Scientist: What surface does the binder cover on this DUF2281 domain-containing protein from Halomonadaceae?

Colleague: A largely hydrophobic stretch of helices and loops, with an acidic patch at one edge. All structures and outcomes here are computed, not measured.

Scientist: The target is MENDGFDELLKDVPEPIRASLKQMREITNAQTDFIAFLLLELETQGVLQEQDRQEMIRRWCRLYRDLPGCDEYVPLAESIVDALDAQRLAR

The starting minibinder is PVSLLIKQQAQPYIIELKKLKYHLSGDGEITDEQYEHAKEIFKSLAPNLSDESTDEIMQEVRN

Co-folded model of the target and the binder:
């Protein structure tokens, strides 16, 4: 239901292009969710400590923040953290 | 340099939006309303990009 806004946005888009754009959005969302799931599983199994996971994400953010014009990728890392937190709460 | 990296990551979206452009216009010349519609679709696919980066990518779609 909440994704009906994206479907409405695509209502005038020809079907092959419409299907491709929907698939791209689904793949992007699934990748974020899968990365969050993987990090949470590694942490839960004790393979990756929470502090090490946090430092890994901080290094990723620092890499993009220090490159000119790459700071807009930092919200992507925050999206992964948000997905991880949502999955942790659902367990 | 950084703009190039962002454009490389956006390349699959640019390809699909160019296909949309040609389907809507038939010759690749779209109205401003059609252009803004395609831009909104792109913003829905990559919502974390700045307005400046979005405009750079959409200019590639238009050309």
């Amino acid at each position: 239901m909440e994704n009906d806004g994206f479907d409405e946005l695509l209502k005038d888009v020809p079907e092959p292009i419409r299907a491709s754009l929907k698939q791209m959005r689904e793949i992007t969302n699934a990748q974020t969710d899968f990365i969050a799931f993987l990090l949470l599983e590694l942490e839960t199994q004790g393979v990756l400590q929470e502090q090490d996971r946090q430092e890994m994400i901080r290094r990723w953010c620092r890499l993009y923040r220090d490159l000119p014009g790459c700071d807009e990728y930092v919200p992507l890392a925050e999206s992964i953290v948000d997905a991880l937190d949502a999955q942790r709460l659902a367990r | 340099p950084v703009s190039l990296l962002i454009k490389q990551q956006a390349q699959p979206y640019i390809i699909e939006l160019k296909k949309l452009k040609y389907h809507l216009s038939g010759d690749g010349e779209i109205t401003d309303e059609q252009y803004e519609h395609a831009k909104e679709i792109f913003k829905s696919l990559a919502p974390n990009l700045s307005d400046e980066s979005t405009d750079e990518i959409m200019q590639e779609v238009r050309n």

The first candidate swaps L to F at position 5, L to F at position 20 and S to A at position 50. Binder L5 grazes target Y73, L20 rests on target V13 and I17, and S50 hydrogen-bonds to target E72. Help, hindrance or neither?

Colleague: A predicted hindrance, with no reliable placement of the binder. Alanine cannot make serine's side-chain hydrogen bond, but any of these swaps could be responsible.

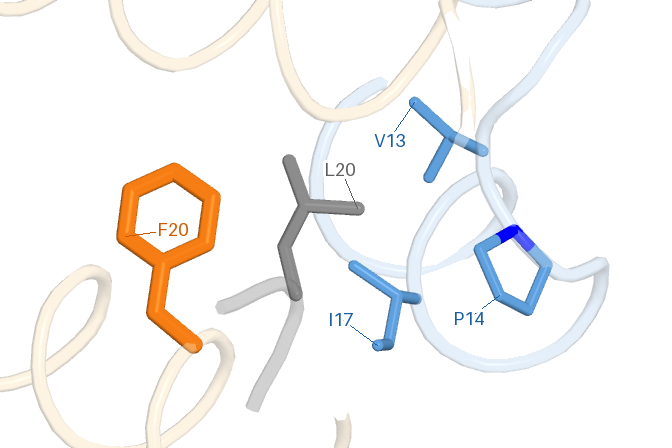
L to F at position 20, overlaid on the earlier pose near target V13, P14 and I17, with the old side chain gray, the new orange and the target blue. The close-ups each come from a single predicted structure, whose polar contacts are dashed; the description keeps to bonds found in a majority of the models.

Scientist: Next is S to Y at position 44, in helix 2, where serine touches target F6. What does that do to affinity?

Colleague: Raises it, in the prediction. Tyrosine reaches target G5 and L9 as well as F6, so its ring probably covers hydrophobic surface that serine leaves open. This becomes the working design.

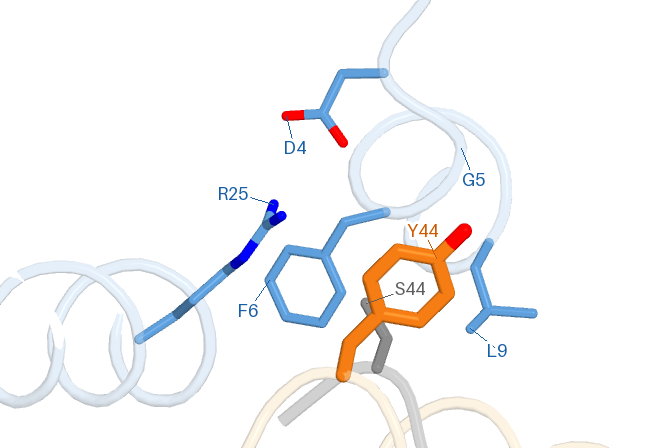
S to Y at position 44, with target G5, F6, L9 and R25.

Scientist: In helix 1, take I to T at position 6 and I to E at position 15. Binder I6 leans on target Y73, while I15 has no lasting contact. How would you characterise the outcome?

Colleague: Impaired binding is predicted. T6 only brushes target E72 and Y73, E15 makes no stable contact, and binder S50 loses its hydrogen bond to E72. A looser hold on this edge may explain it.

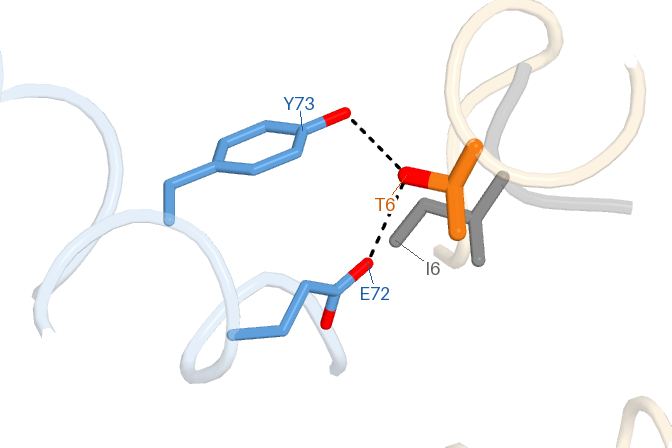
I to T at position 6, with target E72 and Y73.

Scientist: Now combine I to T at position 6, L to Y at position 20 and Y to F at position 35. The old residues touch target Y73, target V13 and I17, and nothing consistently, respectively. Does binding go down?

Colleague: No, computed binding stays about level. T6 hydrogen-bonds to target E72 while binder S50 lets go of it, Y20 adds target P14, and F35 stays out of contact. Gains and losses may cancel, and the swaps are not kept.

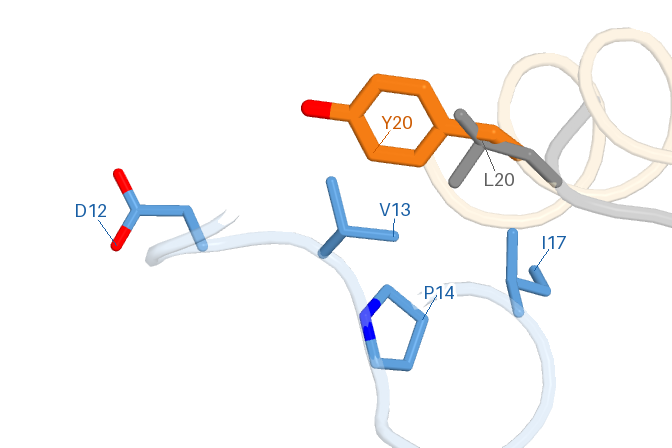
L to Y at position 20, with target V13, P14 and I17.

Scientist: Consider L to F at position 5, which now touches target Y64, with L to N at position 20, over target V13 and I17. Is this candidate predicted to bind more strongly?

Colleague: No, far more weakly, and its placement is uncertain. Polar asparagine probably suits that hydrophobic patch poorly, though F5 also appears in the first candidate and could contribute.

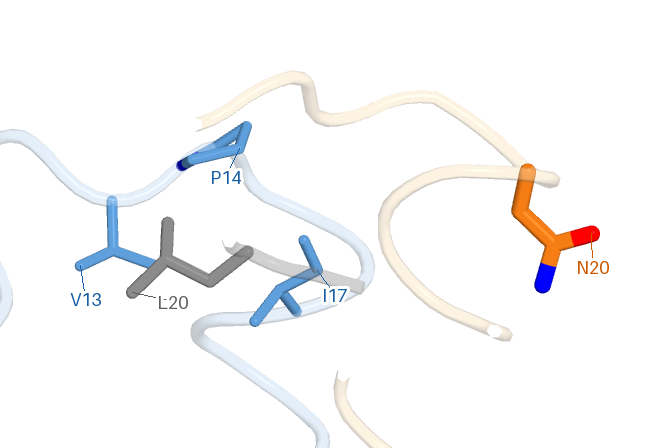
L to N at position 20, overlaid on the earlier pose near target V13, P14 and I17.

Scientist: Is L to Y at position 20 alone, over the same V13 and I17, a weaker or stronger partner?

Colleague: Neither, by the prediction. The ring again reaches target P14, and binder S3 gains a hydrogen bond to target G69's backbone. The site seems to have room for a ring without rewarding it, so leucine stays.

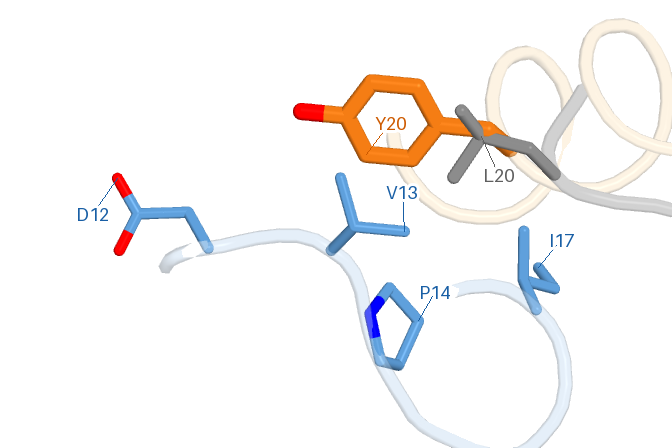
L to Y at position 20, beside target D12, V13, P14 and I17.

Scientist: What is your verdict on Y to F at position 44 with L to P at position 45? Binder Y44 covers target G5, F6 and L9, and L45 meets target F6 and R25.

Colleague: A large predicted hindrance, leaving no dependable pose. Proline lacks a backbone amide hydrogen and probably disrupts helix 2, although the loss of tyrosine's hydroxyl is not assessed separately.

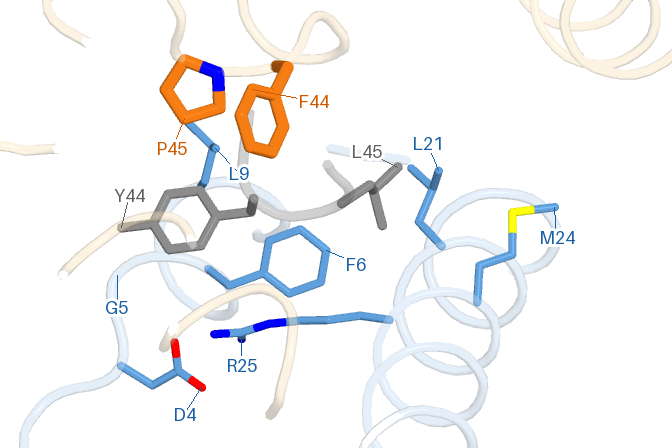
Y to F at position 44 and L to P at position 45, overlaid on the earlier pose near target F6, L9 and R25.

Scientist: Then come P to Y at position 12, I to Y at position 41 and N to L at position 48. Binder P12 skims target M24, I41 sits against target L10 and L21, and N48 against target P75 and L76. What happens to affinity?

Colleague: Predicted affinity falls sharply, and the binder has no clear placement. Tyrosine may crowd the hydrophobic site around position 41, but the other swaps could matter too.

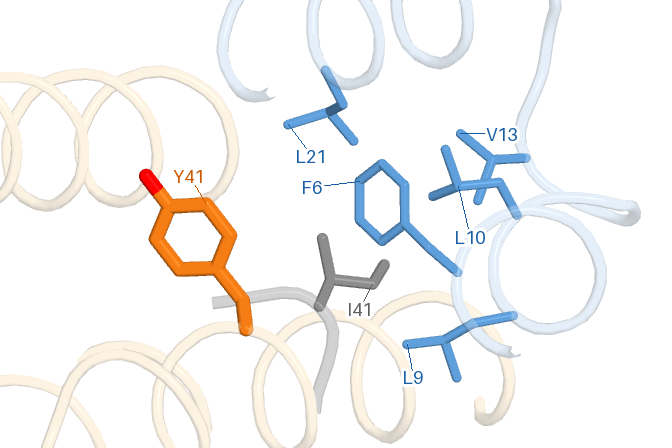
I to Y at position 41, overlaid on the earlier pose near target F6, L9, L10 and L21.

Scientist: Characterise Y to K at position 44 with L to Y at position 49. The tyrosine covers target G5, F6 and L9, and the loop leucine grazes target E72.

Colleague: Greatly impaired binding is expected, without a trustworthy pose. Lysine replaces a ring with a flexible, charged chain near target R25, a plausible cost, though Y49 may share the blame.

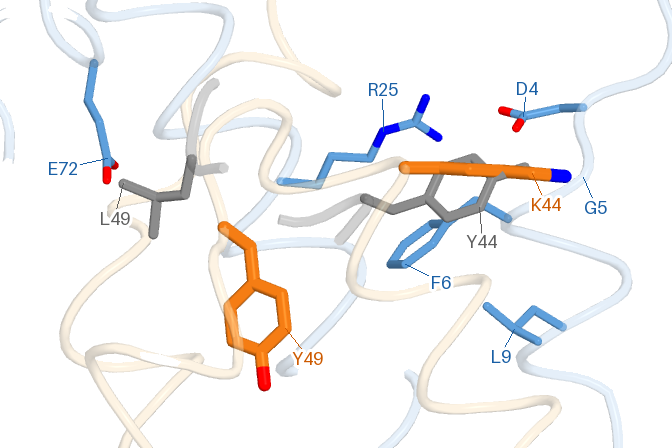
Y to K at position 44 and L to Y at position 49, overlaid on the earlier pose near target F6, L9, R25 and E72.

Scientist: Take P to Q at position 1, which touches target P68, and L to G at position 49, lightly against target E72. Does binding drop?

Colleague: Yes, in the prediction. Q1 adds a backbone hydrogen bond to target G69, but binder N48 leaves target P75 and L76, and binder S50 loses its bond to E72. Glycine may make this loop too flexible.

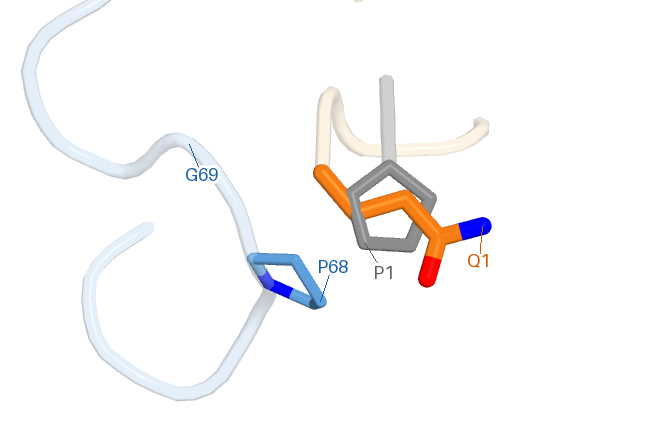
P to Q at position 1, with target P68 and G69.

Scientist: Now L to E at position 5 and I to T at position 6, where the old residues touch target Y64 and Y73 respectively. Is stronger binding expected?

Colleague: Yes, stronger. E5 has no lasting target contact, while T6 hydrogen-bonds to target E72, taking over from binder S50 and S53. A hydroxyl may suit this acidic edge, but earlier candidates with T6 show no gain, so it cannot take sole credit. Both swaps enter the working design.

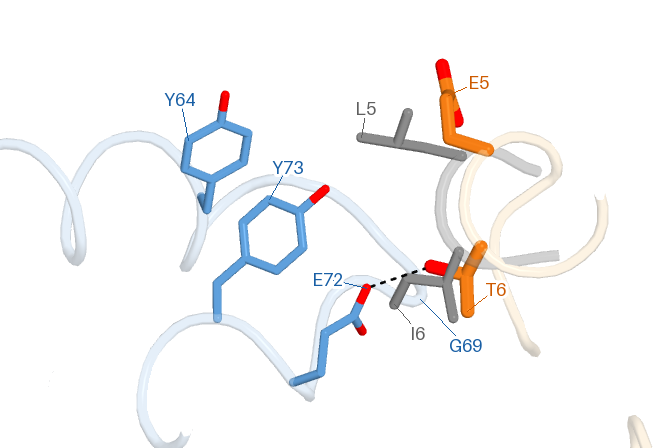
L to E at position 5 and I to T at position 6, with target Y64, G69, E72 and Y73.

Scientist: Next are L to Y at position 20, Y to F at position 35 and A to M at position 38. Only L20 consistently touches the target, at V13 and I17. Weaker or stronger?

Colleague: Weaker, as modelled. Y20 adds target P14, but binder I41 loses target L9 and L21, and binder L45 loses target M24. Neither F35 nor M38 engages the target. Since Y20 and F35 are tolerated earlier, I suspect the bulkier methionine shifts helix 2.

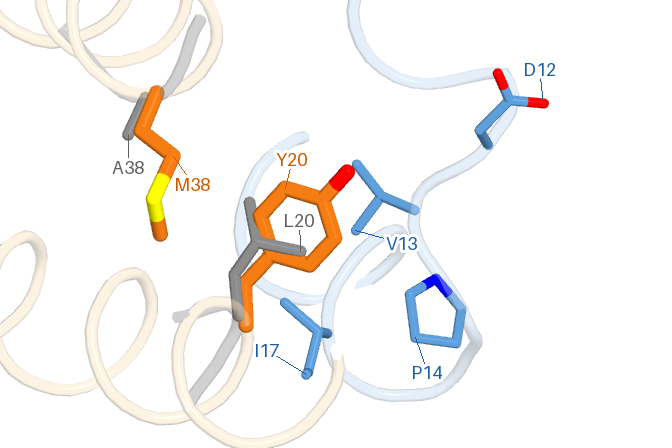
L to Y at position 20 and A to M at position 38, with target V13, P14 and I17.

Scientist: Do Q to R at position 11 and E to K at position 56 help or hinder? Neither old residue keeps contact with the target.

Colleague: They are predicted to hinder. The new residues also stay out of contact, yet binder S50 and S53 lose hydrogen bonds that the working design now makes to target D71. The contacts do not reveal why.

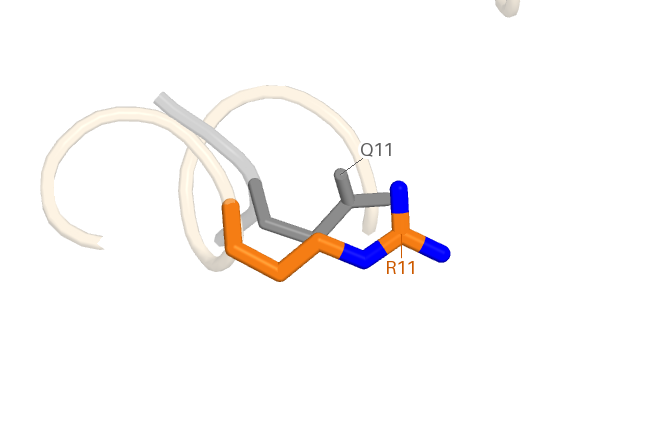
Q to R at position 11, with no target residue close enough to draw.

Scientist: What do I to E at position 15, L to Y at position 20 and E to K at position 29 do to affinity? Of the old residues, just L20 holds the target, at V13 and I17.

Colleague: They raise predicted affinity, and all join the working design. Y20 adds target P14, while E15 and K29 make no persistent contact, and binder N48 loses a hydrogen bond to target S79. Y20 alone is neutral earlier, so the contacts leave this gain largely unexplained.

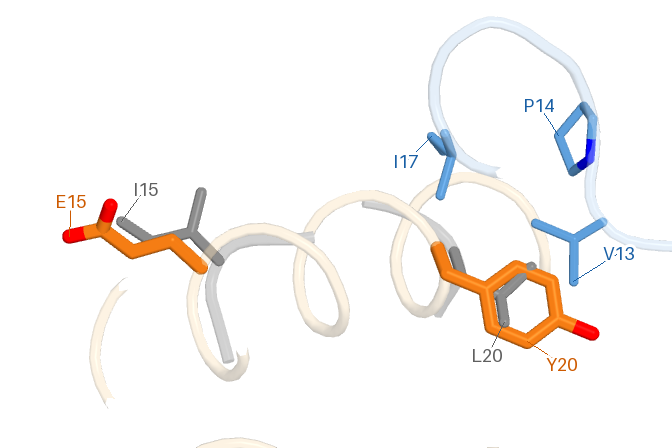
L to Y at position 20 and I to E at position 15, with target V13, P14 and I17.

Scientist: Characterise T to I at position 6, Y to E at position 44 and N to H at position 48. Binder T6 hydrogen-bonds to target E72, Y44 touches target N3, F6, L9 and R25, and N48 meets target E72, P75 and L76.

Colleague: Modelled binding is impaired. E44 forms a salt bridge with R25 but gives up N3 and L9. I6 touches target E72 and Y73 without hydrogen bonding, H48 loses E72, and the binder's serines release target D71. The salt bridge apparently cannot repay these combined losses.

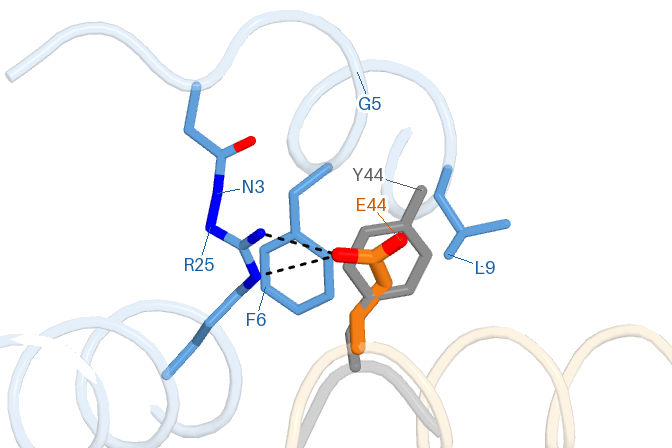
Y to E at position 44, with target N3, F6, L9 and R25.

Scientist: With S to K at position 50, where serine's backbone and side chain hydrogen-bond to target D71, does binding go down?

Colleague: Yes, it is predicted to. Lysine makes a salt bridge with D71, but the serine's bonds disappear, as does binder S53's. Short, well-placed donors probably suit this aspartate better than a long, mobile charge.

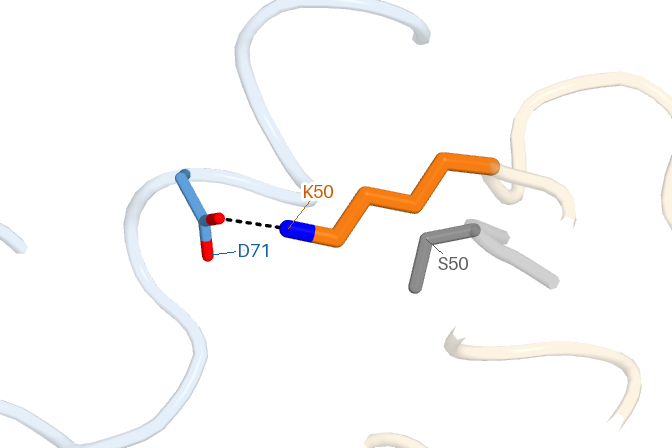
S to K at position 50, with target D71.

Scientist: Take E to Q at position 40, against target L9, and L to H at position 49, against target E72. Is this candidate expected to bind more strongly?

Colleague: No, far more weakly. Both new residues keep the same partners, so the contacts do not explain the drop.

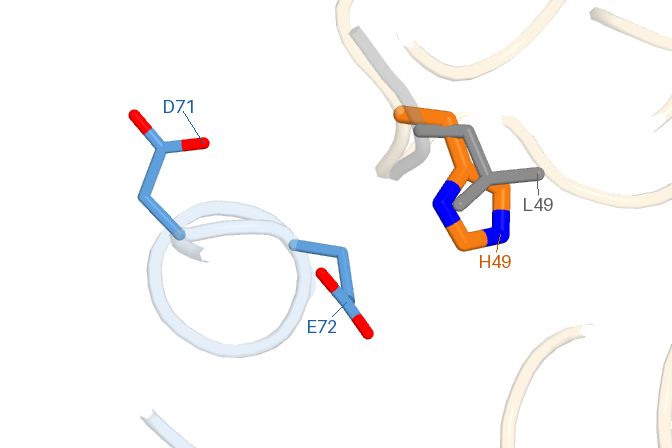
L to H at position 49, with target D71 and E72.

Scientist: Which design is best overall?

Colleague: The working design, with binder E5, T6, E15, Y20, K29 and Y44. It is predicted to bind far better than the start, with a confidently modelled interface.

Its sequence is PVSLETKQQAQPYIEELKKYKYHLSGDGKITDEQYEHAKEIFKYLAPNLSDESTDEIMQEVRN

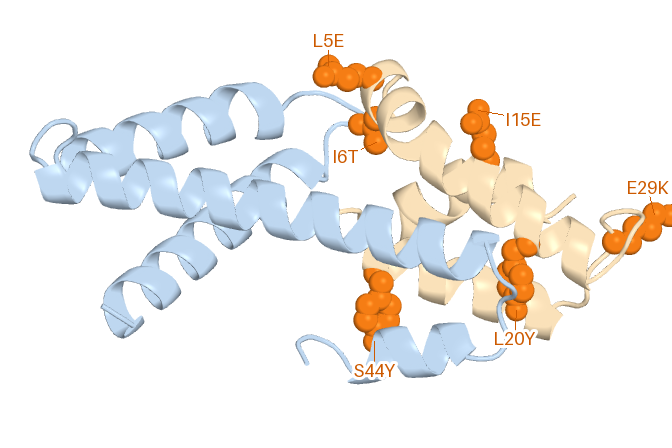
The final complex, with the target pale blue, the binder pale orange and the changed side chains as orange spheres.

Scientist: What does this target want from a binder?

Colleague: The predictions favor hydrophobic cover across the target's helices. Tyrosine at binder position 44, over target F6 and L9, is the clearest gain. Beside it, aliphatic I41 and L45 cover target L10, L21 and M24. Binder Y13 and E16 also meet M24, and position 20 takes leucine or tyrosine over target V13 and I17.

At the acidic edge, they favor small hydroxyl side chains: binder T6 for target E72, and binder S50 and S53 for target D71, with the N48 and L49 loop intact.

They disfavor lysine at binder position 50, despite its salt bridge. With less certainty, because these swaps come in groups, they also argue against a charge at 44, proline at 45, extra bulk at 38 or 41, phenylalanine at 5, asparagine at 20 and replacing leucine at 49.